User: The target is the PTS sugar transporter subunit IIA from Enterococcus: MWKEKKTYQEYLNKLVAPLIRGYYVDEEFEKRILKRESQQSTFVNKEFAFPHTTNQLSQHIVLSVGLITDQGLAETGGNGVIFLFAIPEEMTAEVENELFELYDILFELIKMGIDEFIELAPTQESFLKLIKSKGERLHE

The starting binder is an antibody Fv: VH: QVQLQESGPGLVKPSQTLSLTCSFSGFSLTKKVDRVGWIRQPSGKGLEWLAYITSNDEKYYNPSLKSRLTISKDTSKNQVSLKITSVTAADTAVYFCARYRGFLVLYWGQGTLVTVSS VL: DIQMTQSTSSLSASVGDRVTITCRASQRIDGTVAWYQQKPGKAVKLLIYYALFLASGVPSRFSGSGSGTDYTLTISSLQQEDFATYFCQQHYTDSITFGQGTKLEIK

Where do they meet?

Expert: The site centres on a target helix bearing F100, Y103, D104 and F107. Heavy-chain CDR-H3 reaches target F100 and D104, while light-chain Y49, Y50 and F53 cover the aromatic residues. Nearby light-chain framework runs along the target loop from Q40 to V44. Numbering is sequential along each chain. All structures and outcomes here are computed, so every statement about binding rests on a prediction rather than a measurement.

User: What happens with heavy-chain R101K plus light-chain Y50L?

Expert: This variant ranks far worse than the start. Heavy-chain R101 normally rests against target F100 and forms a salt bridge with D104, while light-chain Y50 lies against target Y103 and F107 and hydrogen-bonds to D104. Lysine keeps the charge without arginine's flat, branched tip, and leucine has neither ring nor hydroxyl. The variant cannot be placed reliably on the target, and the two effects cannot be separated. The start remains the working design.

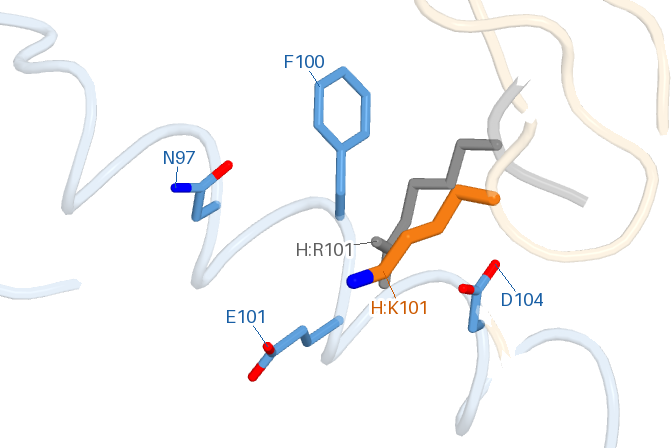
Heavy-chain R101K near target N97, F100, E101 and D104, with the old side chain gray, the new one orange and target residues blue. Dashes in these pictures mark polar contacts in a single prediction; the text follows the consensus of the predictions, so the two can differ.

User: And light-chain Y50R alone?

Expert: It comes out behind in the prediction and is dropped. Arginine could in principle pair with target D104, but no dependable binding arrangement emerges. The likely inference is that a positive charge cannot replace a ring that fits against target Y103 and F107 while offering D104 a hydroxyl.

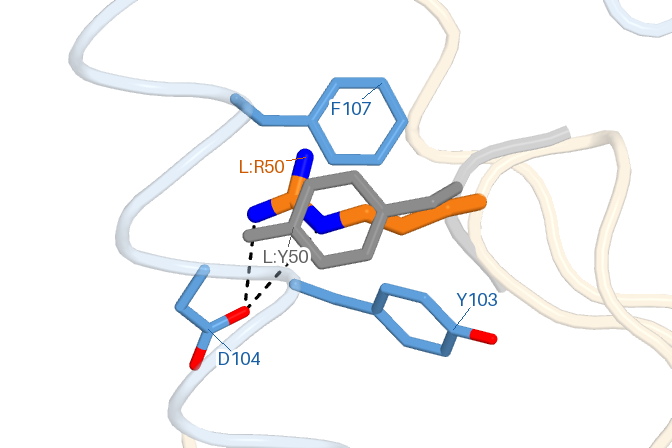
Light-chain Y50R beside target Y103, D104 and F107.

User: What does heavy-chain V33Y do?

Expert: The ranking is about level, so valine stays. In this design the CDR-H1 valine has no consistent target contact. Tyrosine reaches far enough to hydrogen-bond with target N97, but such a bond may be worth little more than the bonds to water it replaces.

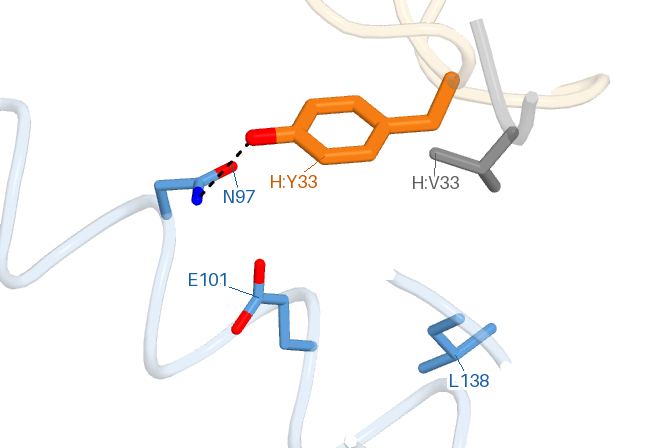
Heavy-chain V33Y with target N97, E101 and L138.

User: How about heavy-chain G102L?

Expert: That is a predicted gain, and it joins the working design. Glycine at this CDR-H3 position makes no lasting contact, and leucine only grazes target D104. So light a touch explains little. Replacing flexible glycine may instead steady the loop next to heavy-chain R101.

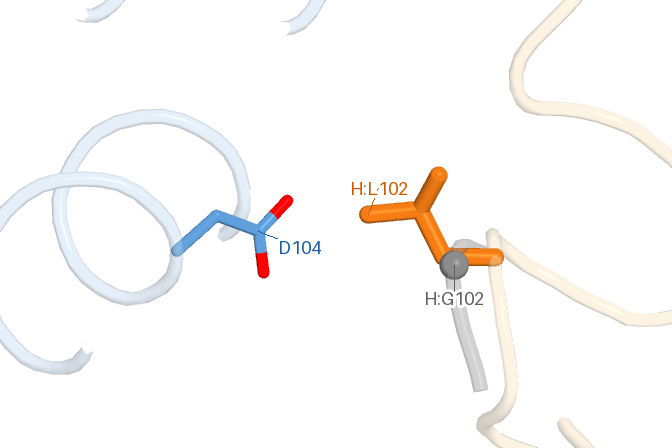
Heavy-chain G102L beside target D104.

User: What about light-chain T32N?

Expert: It ranks better and is carried forward too. Neither threonine nor asparagine at this CDR-L1 position keeps in contact with the target, so the contacts do not explain the result.

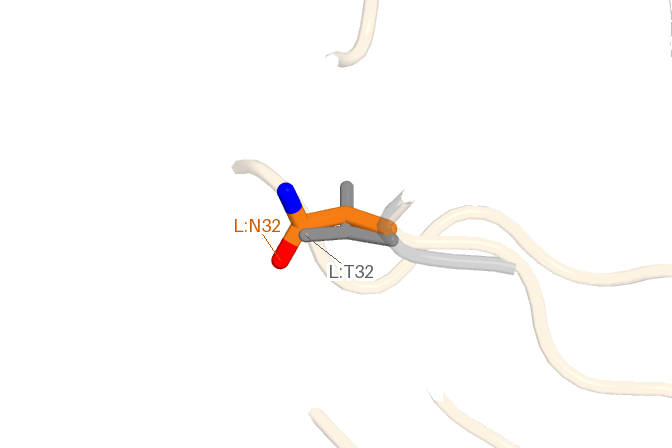
Light-chain T32N, with no target residue near enough to draw.

User: Suppose light-chain D30N and L52Y are made together?

Expert: The variant is predicted to bind far worse than the working design, and neither change is kept. In CDR-L1, light-chain D30 skims target V44, N45, F107, I110 and K111, whereas asparagine brushes only F107 and K111.

In CDR-L2, light-chain L52 nestles against target T42, V44 and F50. Tyrosine trades V44 for F107 and adds a backbone hydrogen bond with target H52. Meanwhile, light-chain G64 loses its backbone bond to target R36, and light-chain T74 leaves target Q40. The larger ring may push the framework out of position, although neither change is tested alone.

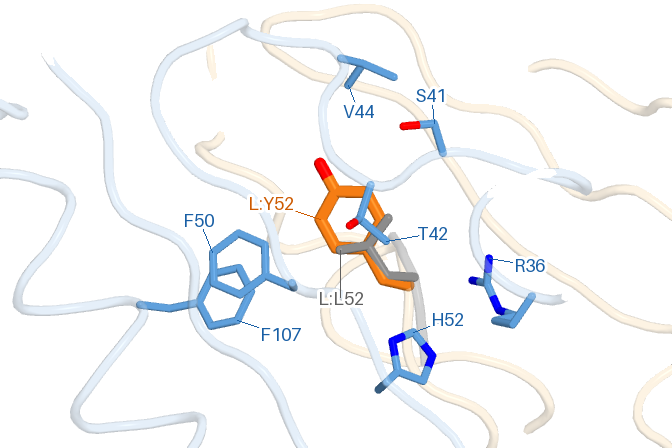
Light-chain L52Y among target R36, S41, T42, V44, F50, H52 and F107.

User: How does heavy-chain F103N fare?

Expert: The prediction is essentially unchanged, and phenylalanine stays. Although the position is in CDR-H3, neither residue engages the target consistently, which probably explains why a large ring and a small amide rank alike.

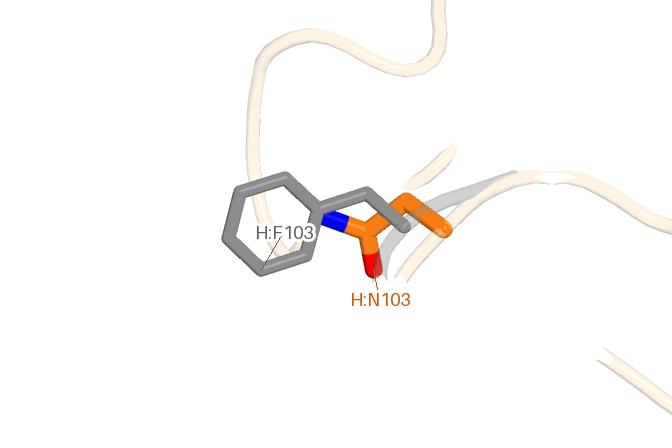
Heavy-chain F103N, with no target residue within drawing range.

User: And light-chain Y49W?

Expert: It brings a large predicted loss and is set aside. This framework tyrosine sits against target F100 and Y103. Tryptophan keeps both and also reaches target L99, but light-chain L52 comes away from target V44. The extra bulk plausibly disturbs the neighbouring fit. That same V44 contact disappears in the variant containing light-chain L52Y.

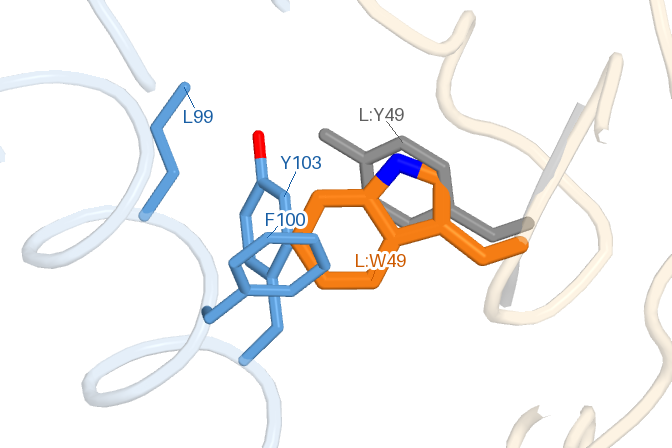
Light-chain Y49W with target L99, F100 and Y103.

User: What comes of heavy-chain L104F with light-chain D30E?

Expert: The pair ranks about the same as the working design and is not adopted. In CDR-H3, phenylalanine settles against target F100, which leucine only brushes. The light-chain glutamate keeps most of aspartate's faint contacts but loses target K111.

Elsewhere, heavy-chain V33 meets target H139, and heavy-chain L102 and light-chain Y50 close in on target D104. In exchange, light-chain R18 and L52 lose hydrogen bonds to target Q39 and R36 respectively, and light-chain T74 parts from target Q40. These shifts may cancel out.

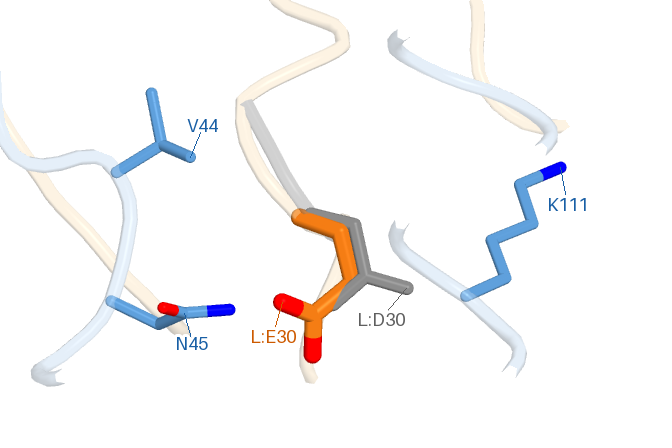
Light-chain D30E near target V44, N45 and K111.

User: What about heavy-chain L102F?

Expert: It comes out roughly even, so leucine remains. The ring makes fuller contact with target D104, while light-chain T74 loses its contact with target Q40. More bulk here has no evident net benefit.

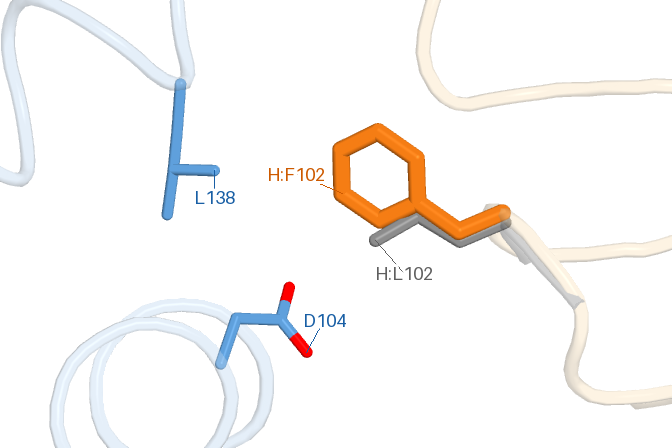
Heavy-chain L102F with target D104 and L138.

User: And heavy-chain L102K?

Expert: Again the ranking hardly moves, and leucine is retained. Lysine also just grazes target D104, with no salt bridge despite the opposite charges. Since leucine, phenylalanine and lysine rank alike, replacing glycine seems to matter more than which of them does it.

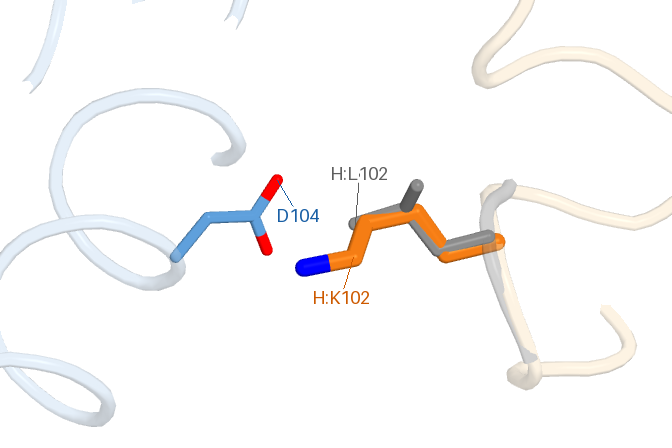
Heavy-chain L102K beside target D104.

User: How does heavy-chain L104R fare?

Expert: It comes out ahead in the prediction and enters the working design. Leucine's glancing contact with target F100 gives way to a salt bridge with target D104. Heavy-chain V33 gains contact with target H139, and heavy-chain L102 and light-chain Y50 with target D104. Light-chain R18 loses its hydrogen bond to target Q39, as do light-chain L52 and G64 to target R36.

Most of those surrounding shifts also occur in the variant containing heavy-chain L104F, which ranks no better. The salt bridge is therefore the likeliest source of the gain.

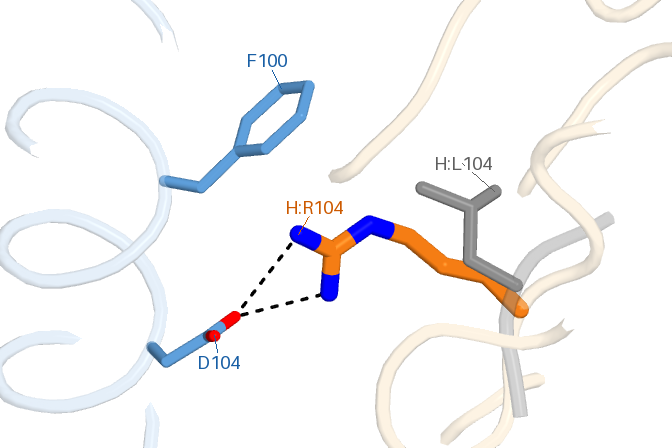
Heavy-chain L104R with target F100 and D104.

User: What happens with heavy-chain R104Y plus light-chain A55K?

Expert: This variant is predicted to bind better, and both changes are kept. Tyrosine replaces the salt bridge to target D104 with a hydrogen bond, so the acid still has a polar partner there. In CDR-L2, light-chain A55 has no regular contact, whereas lysine lies along target E96 and F100 and forms a salt bridge with E96. Neighbouring light-chain S56 also gains backbone and side-chain hydrogen bonds to target E96. This added anchorage could account for the gain, but neither change can be credited separately.

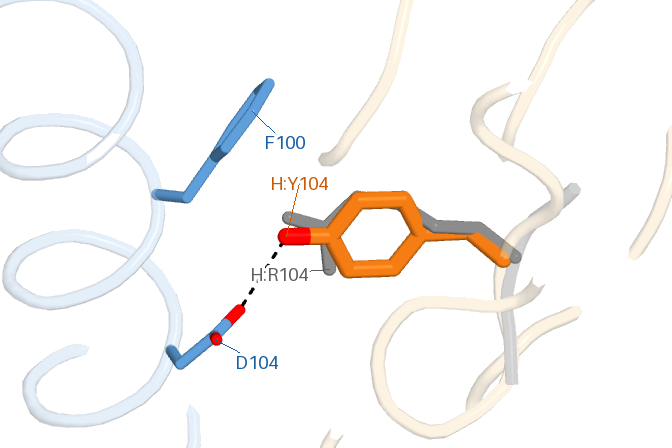
Heavy-chain R104Y with target F100 and D104.

User: What does light-chain F53Y do?

Expert: It ranks worse, so phenylalanine stays. At this CDR-L2 position, either ring sits among target F50, H52, Y103 and F107. With tyrosine, however, light-chain D30 loses its hydrogen bond and close contact with target N45, and light-chain S63 loses its bond to target Q40. The hydroxyl may be awkward in this largely nonpolar pocket and shift the light chain.

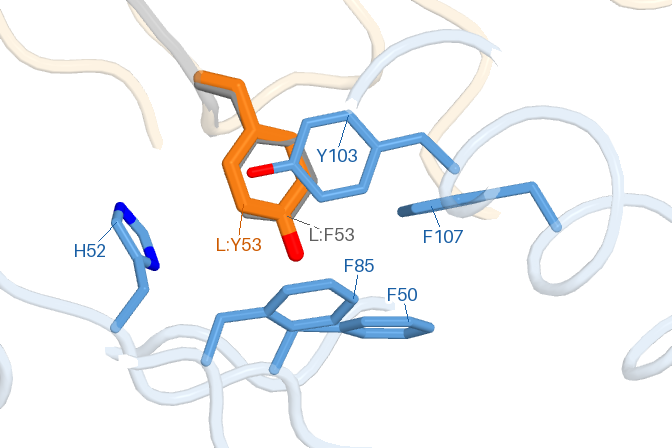
Light-chain F53Y among target F50, H52, F85, Y103 and F107.

User: And heavy-chain R101Q with light-chain S56D?

Expert: The variant falls far behind in the prediction, leaving the working design as it is. Heavy-chain R101 lies against target F100 and D104, and neutral glutamine cannot keep its salt bridge with D104. Light-chain S56 touches target M91 and hydrogen-bonds to E96, where aspartate would bring like charges together. Either could hurt, but the modelled complex is too uncertain to show new contacts.

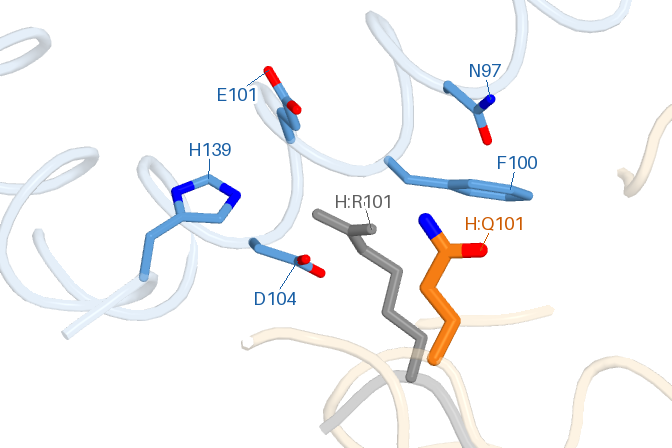
Heavy-chain R101Q, with the variant overlaid on the earlier design's pose, near target N97, F100, E101, D104 and H139.

User: Which design ranks best overall?

Expert: The one carrying heavy-chain G102L and L104Y with light-chain T32N and A55K. It ranks far better than the start, and its interface is predicted with confidence: VH: QVQLQESGPGLVKPSQTLSLTCSFSGFSLTKKVDRVGWIRQPSGKGLEWLAYITSNDEKYYNPSLKSRLTISKDTSKNQVSLKITSVTAADTAVYFCARYRLFYVLYWGQGTLVTVSS VL: DIQMTQSTSSLSASVGDRVTITCRASQRIDGNVAWYQQKPGKAVKLLIYYALFLKSGVPSRFSGSGSGTDYTLTISSLQQEDFATYFCQQHYTDSITFGQGTKLEIK

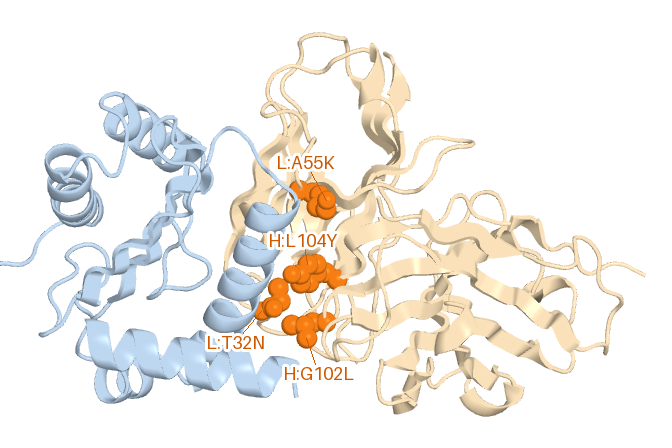
The whole final complex, with the target pale blue, the binder pale orange and side chains that differ from the start as orange spheres.

User: What does this target want from a binder?

Expert: The predictions favor a close fit over its aromatic patch, with polar partners for its acids. Light-chain Y49, Y50 and F53 supply rings against target F100, Y103 and F107, while light-chain L52 offers a moderately sized nonpolar side chain to target T42, V44 and F50.

For target D104, they favor arginine at heavy-chain 101, tyrosine at light-chain 50, and a hydrogen-bond donor such as arginine or tyrosine at heavy-chain 104. In the best design, light-chain K55 and S56 give target E96 a positive charge and hydrogen bonds. Heavy-chain 102 accepts varied side chains in place of glycine, and asparagine is favored at light-chain 32 for reasons the contacts do not show.

The predictions argue against tryptophan at light-chain 49, losing the ring at light-chain 50, and adding a hydroxyl at light-chain 53. Replacing heavy-chain R101, enlarging light-chain L52 or putting an acid at light-chain 56 also looks unfavorable, though that evidence comes only from paired changes.